Mutations in a nanobody against a putative Nocardia dehydrogenase

The surface covered by this nanobody, on a putative dehydrogenase from Nocardia, centered on a short acidic strand near the end of the target chain. Helices and loops surrounded the strand, offering hydrophobic side chains, exposed backbone and further charges at the rim.

The target sequence, which may be a single domain of the protein: MRAQPTALEWVDWDGCAVDSELAMVRRLGRRLGYVVVSPPEESRLGPVELVRVLDVDAVIVPSPGHLHALTVDLLMHLVDVESV

The starting nanobody, 126 residues long: QVQLVESGGALVQPGGSLRLSCAASGFTVSSYTMRWYRQAPGKEREWVAAIHRMRREPTYEDSVKGRFTISRDDARNTVYLQMNSLKPEDTAVYYCAATGLYYDPSSRNFRNDYHWGQGTQVTVSS

Predicted complex (target, then binder):
């Protein structure tokens, strides 16, 4: 039995719209068939390191601009990258 | 221009089989995660299966595991959904979708790219 695919949620954690960004990302994750996971609460890792550590199948962001273009490119070599 | 065209939907008896096709033009199917969805009358569109761009074997919604198989033919730029052991509950319009990011040189950033087909009707009835 294969495990349910997982997606790392990644938002602007220091911004003023974290709750609304997470809601949008989580809604997309359900629509795409993912179980959405959060970064560990005390983690200081960036998204490239986290996808490796957590072994997720995707990263979901509120928009492509939430990540620098180089970061998106690196992620796209590892996992699916999805945006709201 | 990007286009997805589903075909193969039909009326079948319970226990029967069908193979749906999703022919893509304007992009390469292996560059995107390709997904099948279905929408039954009076219900919201729901995810059924995915064949992923980068990682893991294809994935399936629990109710279709073991009965449905998604596959990809890169030479024909086509994605398939083989549906076996069909049940009346599988009656729906089936949609193919492509998702992913592409680099847009004019904005110098990645953009979201999300495409749907128009659907193909599958009816499972005695």
């Amino acid at each position: 039995m294969r495990a349910q695919p997982t997606a790392l949620e990644w938002v602007d954690w220091d911004g003023c719209a974290v709750d609304s960004e997470l809601a949008m990302v989580r809604r997309l994750g359900r629509r795409l068939g993912y179980v959405v996971v959060s970064p560990p609460e005390e983690s200081r890792l960036g998204p490239v390191e986290l996808v490796r550590v957590l072994d997720v199948d995707a990263v979901i962001v509120p928009s492509p601009g939430h990540l620098h273009a180089l970061t998106v490119d690196l992620l796209m070599h590892l996992v699916d990258v999805e945006s709201v | 221009q990007v286009q997805l065209v589903e075909s193969g939907g039909a009326l079948v008896q319970p226990g029967g089989s069908l193979r749906l096709s999703c022919a893509a033009s304007g992009f390469t199917v292996s560059s995107y995660t390709m997904r099948w969805y279905r929408q039954a009358p009076g219900k919201e569109r729901e995810w059924v299966a995915a064949i992923h761009r980068m990682r893991r074997e294809p994935t399936y919604e629990d109710s279709v595991k073991g009965r449905f198989t998604i596959s990809r033919d890169d030479a024909r730029n086509t994605v398939y959904l083989q549906m076996n052991s069909l049940k009346p509950e599988d009656t729906a319009v089936y949609y193919c979708a492509a998702t992913g990011l592409y680099y847009d040189p004019s904005s110098r950033n990645f953009r979201n790219d999300y495409h749907w087909g128009q659907g193909t009707q599958v009816t499972v009835s005695s």

All structures and changes in binding described here were computed, and none was checked by measurement. Residues are numbered sequentially along each chain, without an antibody numbering scheme. Each design was built from the best one so far, called the working design, and compared with it.

1. Leu101Asp changed a leucine in the binder's CDR3 that rested against Val81 of the target strand. When the mutation was modeled, the complex was strongly destabilized, and the starting nanobody remained the working design. The variant could not be placed reliably on the target. A carboxylate probably paid heavily for shedding water in a spot suited to a hydrocarbon, particularly beside an already acidic strand.

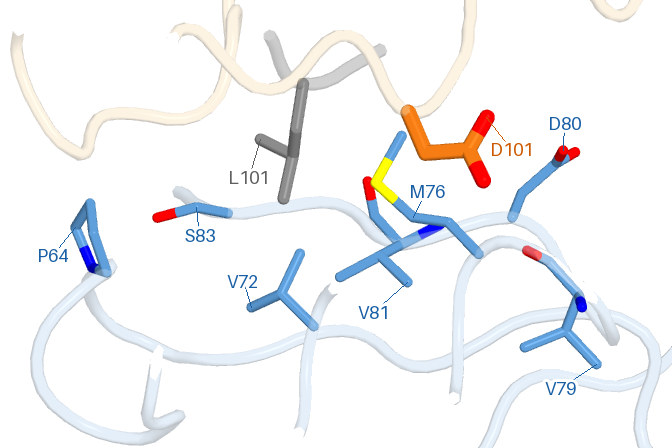
Leu101Asp, with the old side chain in gray, the new one in orange and target residues, including Met76, Val79 and Val81, in blue. Dashes in these pictures mark polar contacts in a single prediction; the description keeps to bonds found in a majority of the models.

2. Asn112Phe replaced a CDR3 asparagine that lay against target Ser83 and hydrogen-bonded to its backbone. The prediction made this a much looser binder than the working design, and it was set aside. No dependable binding geometry emerged. A phenyl ring has no polar group to offer the backbone, so loss of that bond may have contributed.

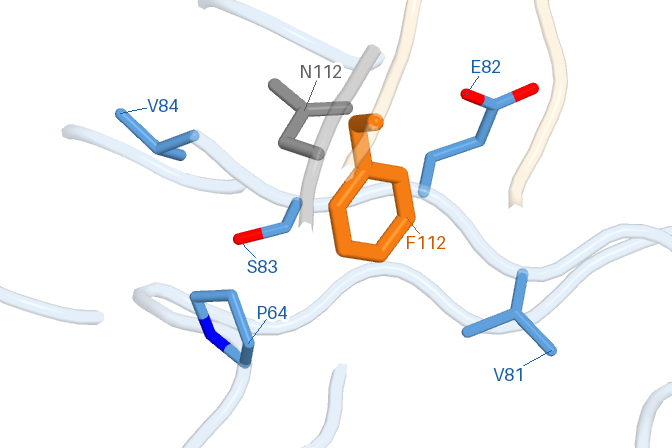
Asn112Phe beside target Pro64 and the stretch from Val81 to Val84.

3. Arg55Gly removed a CDR2 side chain that only grazed target Val56, Asp57, Leu78 and Val79. Built from the working design, the variant was predicted to be by far the weaker binder and was dropped. Its position on the target was uncertain, and such light contacts did not explain so large a loss. The arginine may have attracted Asp57 from a distance, or glycine may have left the loop too flexible.

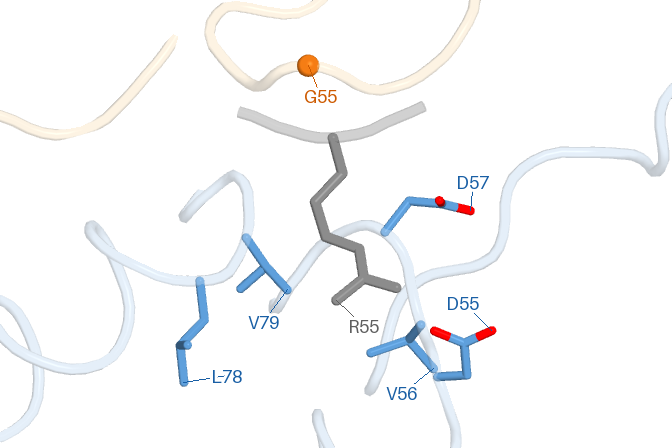
Arg55Gly, laid onto the earlier design's pose, near target Val56, Asp57, Leu78 and Val79.

4. Arg56Tyr altered the next CDR2 residue, which leaned on target Asp57, formed a salt bridge with it and hydrogen-bonded to the backbone of target Ala3. With the binder carrying tyrosine, affinity was expected to fall steeply, so the arginine stayed. The model settled on no clear arrangement. Tyrosine can donate a hydrogen bond but has no charge to pair with aspartate, which plausibly weakened this edge of the interface.

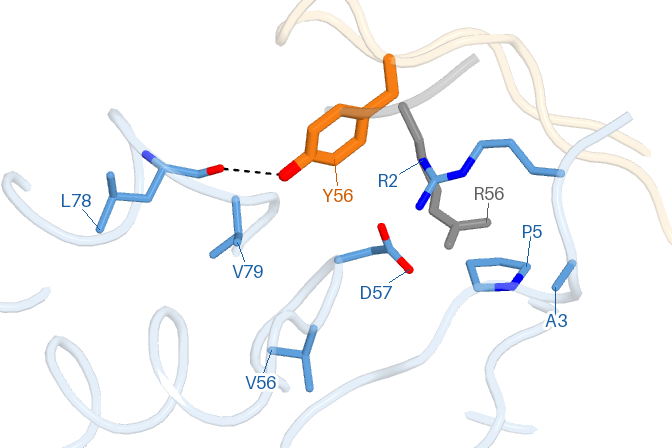
Arg56Tyr among target Arg2, Ala3, Pro5 and Asp57.

5. Gly100Trp put the largest side chain on a CDR3 glycine that just brushed target Val81 and Glu82. Computed affinity turned out lower, and the mutation was not kept. The new contacts could not be assigned with confidence. There may have been little room for a side chain so near the strand, or the loop may have needed a backbone shape that glycine adopts most easily.

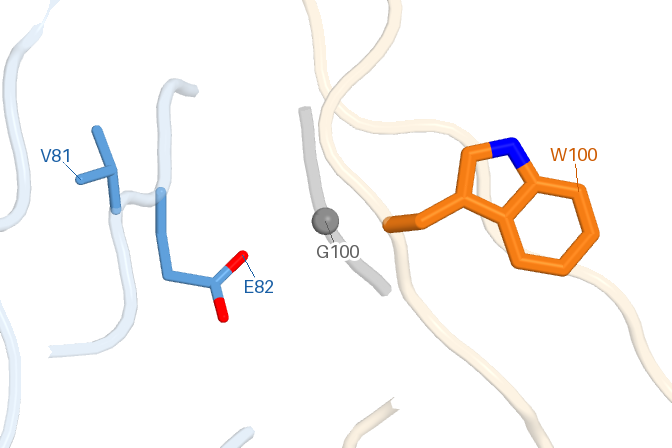
Gly100Trp next to target Val81 and Glu82.

6. Thr99Gly stripped the side chain from a CDR3 threonine that hydrogen-bonded to target Glu82. With this mutation, the binder's predicted hold loosened, and the working design stood. The variant had no well-defined place on the target. The simplest reading was that Glu82 had lost a hydroxyl partner, while the base of the loop had lost the stiffness of a branched residue.

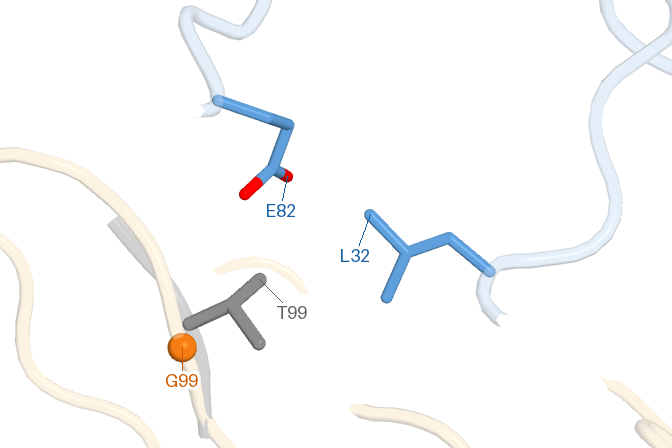
Thr99Gly with target Leu32 and Glu82.

7. Tyr114Glu exchanged a tyrosine late in CDR3, in only marginal contact with target Leu32, for an acid. In the model the complex was stabilized, and this became the working design. Glu114 formed a salt bridge with Arg31 on a target helix. The gain likely came from trading a ring that did little at the interface for a charge that complemented the rim of the site.

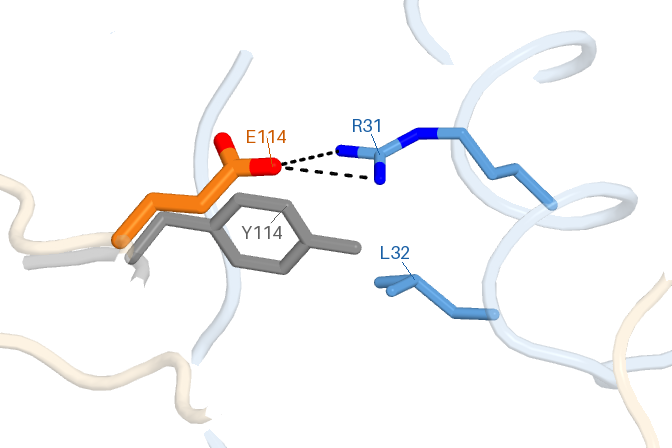
Tyr114Glu beside target Arg31 and Leu32.

8. Arg53Gly removed a CDR2 arginine that lay along target Met76 and hydrogen-bonded to the backbone of Met76 and Val79. This likely made the nanobody a far looser binder than the working design, and it went no further. No trustworthy pose was obtained. Arginine seemed well matched to this spot near the end of a target helix, where its aliphatic stem could cover methionine while its guanidinium reached backbone carbonyls. Glycine could do neither.

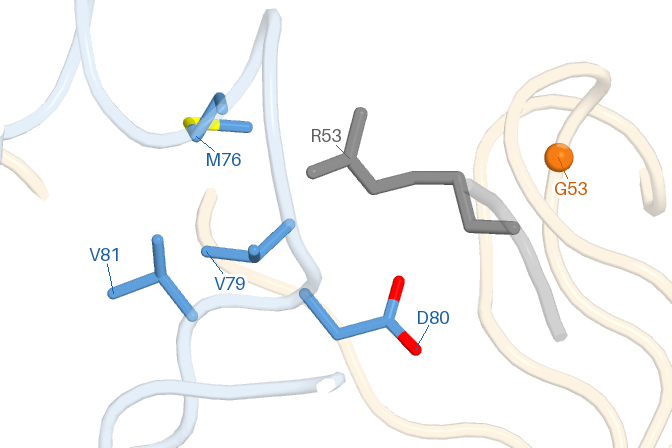
Arg53Gly with target Met76, Val79, Asp80 and Val81.

9. Arg53Gly and Thr99Gly's bulkier counterpart, Thr99Phe, were made together, replacing the arginine bonded to target Met76 and Val79 and the threonine bonded to target Glu82. The double variant was computed to be much the weaker binder, and neither mutation was retained. It could not be positioned with any certainty. Arg53Gly had been very costly alone, so the share due to Phe99 was unclear, although phenylalanine also lacks threonine's hydroxyl.

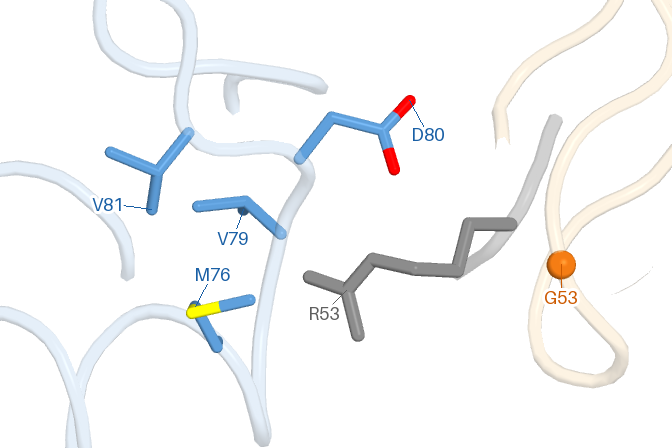
The Arg53Gly mutation of the double variant, near target Met76, Val79 and Asp80.

10. Arg53Tyr placed an aromatic side chain where the binder's arginine had engaged target Met76 and the Val79 backbone. Were the binder to carry it, affinity was predicted to fall, and the working design was unchanged. Tyr53 kept a hydrogen bond to the Met76 backbone and sat against Met76 and Asp80, while binder His52 also settled against Asp80. The Val79 bond was gone, however, as was the positive charge near the acidic strand, and the added packing apparently did not compensate.

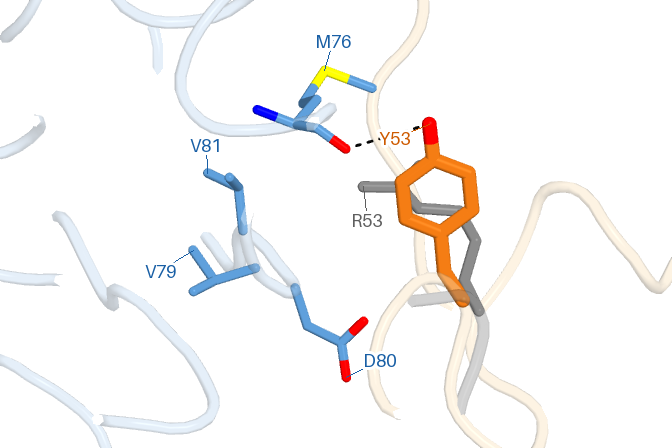
Arg53Tyr alongside target Met76, Val79, Asp80 and Val81.

11. Arg53Lys and Leu101Ile were conservative changes to the arginine on target Met76 and Val79 and to the leucine, which in the working design touched target Met76 and Val81. Modeled affinity came out far lower, and both were discarded. Ile101 kept the leucine's partners, but Lys53 scarcely reached Met76 and Asp80. Binder Phe110 lost contact with target Asp73, while binder Glu57 and Lys65 picked up polar contacts with target Arg2. Lysine's failure to reproduce the backbone bonds was a plausible cause, though a penalty from isoleucine's different branching could not be excluded.

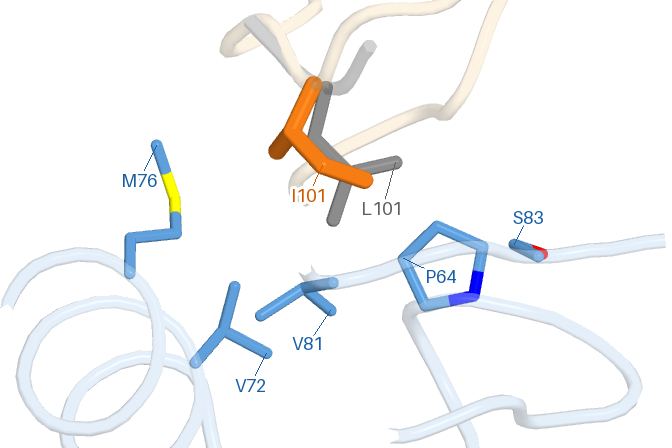
Leu101Ile among target Pro64, Val72, Met76 and Val81.

12. Arg111Glu and Asn112Phe changed adjacent CDR3 residues, an arginine that only skirted target Pro64 and the asparagine bonded to the backbone of target Ser83. With the pair, the predicted hold tightened, and both entered the working design alongside Glu114. Phe112 rested on Pro64 and Ser83, while Glu111 remained at the fringe of Pro64. Target Asp80 gained a hydrogen bond from the backbone of binder Arg53 and lost its bond to binder Thr33. This design alone could not apportion the gain, although Asn112Phe had fared badly by itself in the starting nanobody.

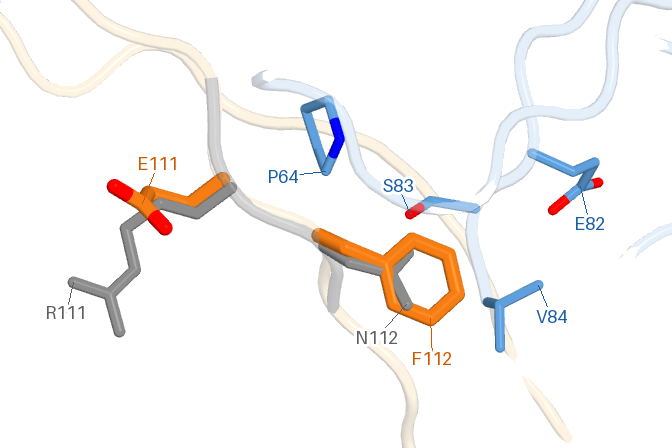
Arg111Glu and Asn112Phe near target Pro64, Glu82, Ser83 and Val84.

13. Arg53Tyr was made again in the new background, where the arginine held target Asp80 through a salt bridge and its own backbone, in addition to engaging Met76 and Val79. When modeled, the complex was severely destabilized, and Arg53 was kept. This time the tyrosine variant found no convincing pose. The penalty may have been larger than before because the arginine now had more interactions to lose.

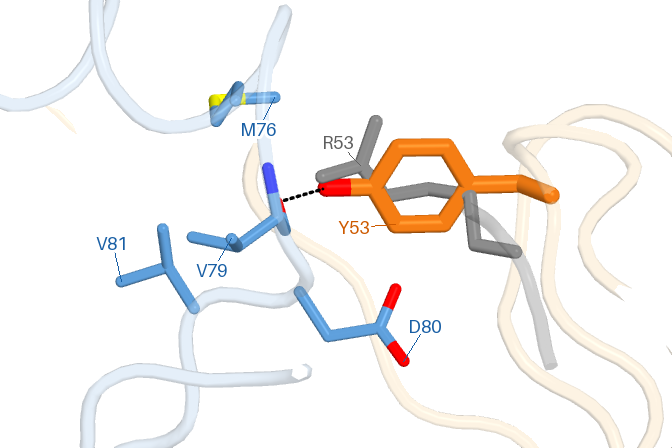
Arg53Tyr with target Met76 and the stretch from Val79 to Val81.

14. Phe112Asn restored the original residue in place of the ring lying on target Pro64 and Ser83. The reversion was predicted to make a tighter binder, and it became the working design. Asn112 again contacted Ser83 and hydrogen-bonded to its backbone, which suggested that the strand was better served by a polar partner than by hydrophobic cover. Only Arg111Glu now separated this nanobody from design 7, so the net gain over that design belonged to Glu111. Its slight contact did not explain the benefit, which may have come through overall charge or loop conformation.

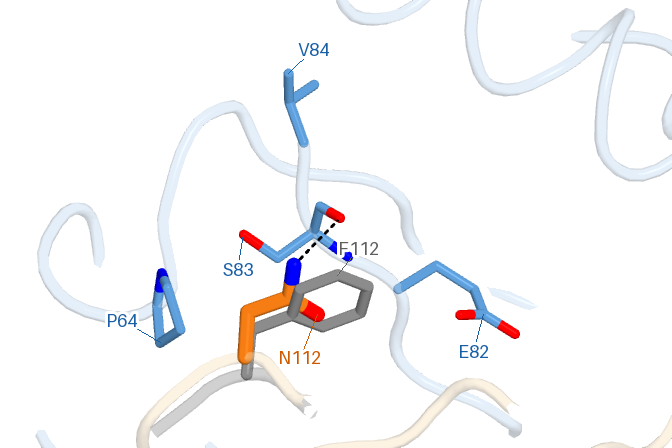
Phe112Asn beside target Pro64, Glu82, Ser83 and Val84.

15. Thr59Ile made a CDR2 threonine that sat against target Pro5 larger and more hydrophobic. Predicted affinity marked the variant as much the weaker binder, and it was not carried forward. Ile59 still touched Pro5. Elsewhere, binder Tyr37 lost its packing against target Arg31, and binder His52 replaced Met54 against target Asp80. The local contact did not account for the loss, but the distant changes hinted that the nanobody had shifted on the surface.

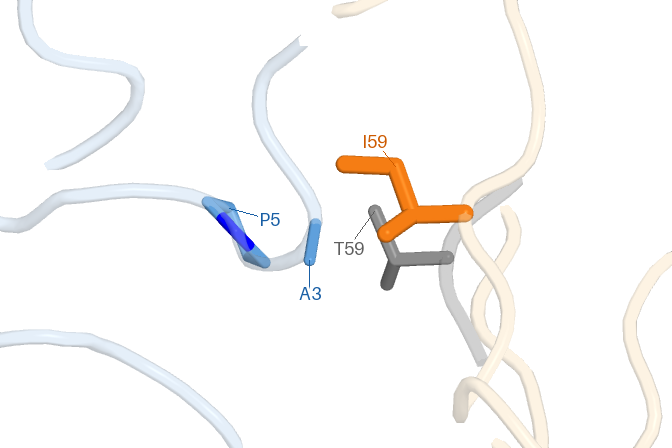
Thr59Ile next to target Ala3 and Pro5.

16. His52Arg introduced a long cation at a CDR2 position where histidine now lay against target Tyr34. With arginine there, affinity was expected to drop sharply, and the histidine stayed. Arg52 left Tyr34 to contact target Asp57 and Asp80, forming a salt bridge with Asp57, while neighboring binder Arg53 lost its backbone hydrogen bond to Asp80. The new ion pair seemed to come at the cost of the loop's fit against the strand.

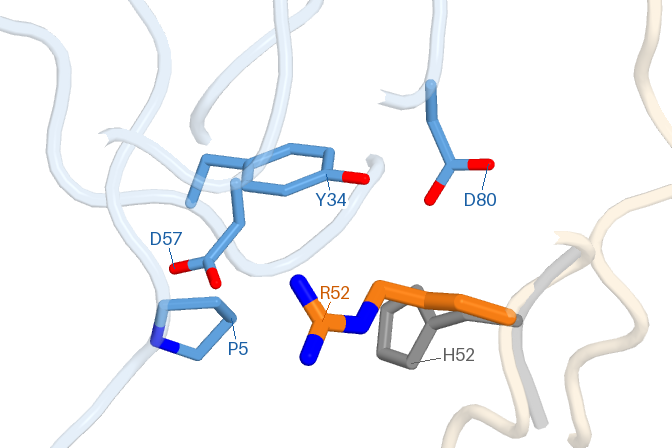
His52Arg among target Pro5, Tyr34, Asp57 and Asp80.

17. Arg35Met replaced a CDR1 arginine that lay across target Leu32, hydrogen-bonded to its backbone and formed a salt bridge with target Glu82. Computed affinity proved much lower, and the mutation was rejected. Met35 retained only the nonpolar contact with Leu32. Binder Tyr37, Arg53 and Thr99 lost polar links to target Arg31, Asp80 and Glu82, respectively, although binder Thr33 now reached Glu82 and binder Trp47 reached Arg31. The arginine probably tied the helix and strand sides of the site together in a way that a neutral chain could not.

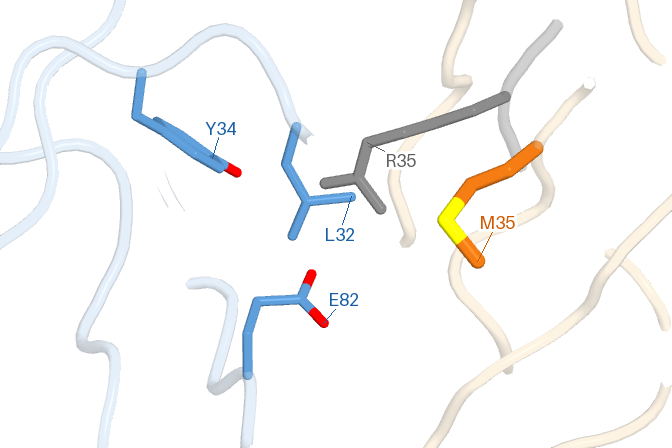
Arg35Met with target Leu32, Tyr34 and Glu82.

18. Arg35Lys preserved the charge of the arginine spanning target Leu32 and Glu82 but shortened its reach. With lysine, the modeled hold loosened greatly, and the working design stood. Lys35 touched Leu32 without making the backbone bond or the salt bridge. Binder Tyr37 came away from target Arg31 and binder Arg53 lost its salt bridge to Asp80, while binder Leu101 and Asn112 gained contact with target Pro64. Charge alone appeared insufficient, presumably because bridging required the broad guanidinium group.

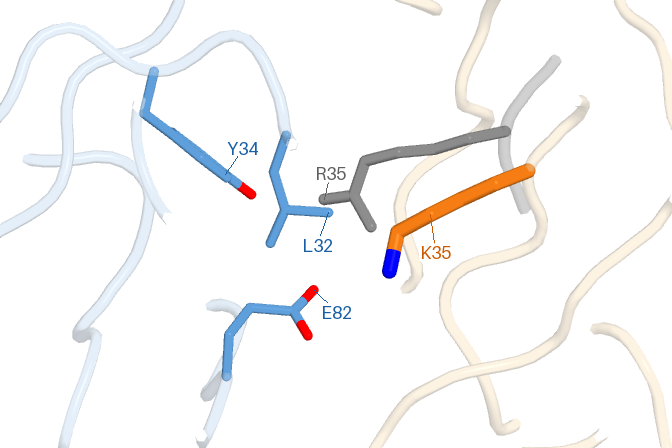
Arg35Lys near target Leu32, Tyr34 and Glu82.

19. Arg35Phe and Gly100Thr changed the same bridging arginine together with the CDR3 glycine, which had no consistent target contact in the working design. When the pair was modeled, the complex was greatly destabilized, and neither was adopted. Phe35 simply rested on target Leu32, and Thr100 hardly met target Met76. Binder Thr99 lost its bond to Glu82 and binder Asn112 its packing on Ser83, despite new contacts from binder His52 to Tyr34 and binder Leu101 to Pro64. The result resembled the other replacements of Arg35, but the two mutations could not be separated.

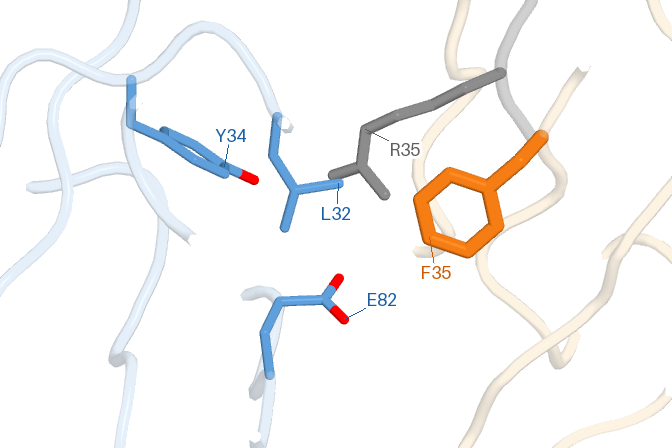
Arg35Phe alongside target Leu32, Tyr34 and Glu82.

The best of the series was design 14, which carried Arg111Glu and Tyr114Glu. It was predicted to bind far better than the starting nanobody, and its interface was modeled with confidence.

Its sequence: QVQLVESGGALVQPGGSLRLSCAASGFTVSSYTMRWYRQAPGKEREWVAAIHRMRREPTYEDSVKGRFTISRDDARNTVYLQMNSLKPEDTAVYYCAATGLYYDPSSRNFENDEHWGQGTQVTVSS

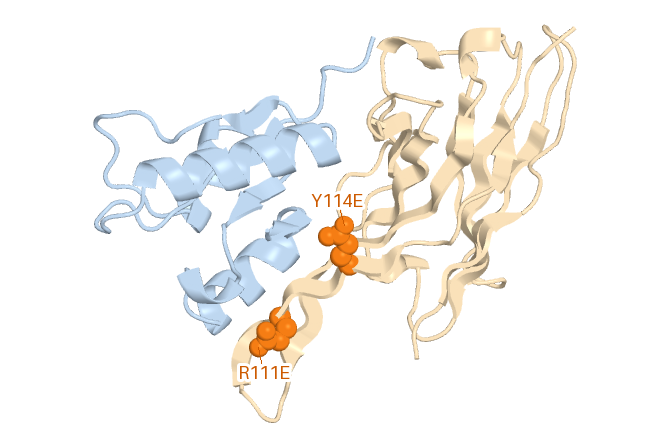
The whole final complex, with the target in pale blue, the binder in pale orange and the side chains from Arg111Glu and Tyr114Glu as orange spheres.

The predictions favored a binder that met this target's acidic strand and nearby backbone with precisely placed arginines. Binder Arg35 linked target Leu32 to Glu82, and binder Arg53 linked the backbone of target Met76 and Val79 to Asp80. Every design that replaced either fared worse, including those with lysine. Arginine was also preferred at binder positions 55 and 56, near target Asp57. Small hydrogen-bonding side chains suited the rest of the strand, with binder Thr99 on Glu82 and binder Asn112 on Ser83.

Around that polar core, the models favored binder Leu101 against target Met76 and Val81. Binder Trp47, Met54 and Phe110 supplied further hydrophobic packing, though they were never varied. Acidic residues were favored toward the end of CDR3, at position 114 opposite target Arg31 and, for less clear reasons, at position 111. The predictions argued against an acid at binder position 101, bulk at Gly100, glycine at positions 53, 55 or 99, and the larger residues tried at His52 and Thr59. A new contact, even a salt bridge, tended not to help predicted binding when it disturbed the hold of CDR2 on target Asp80.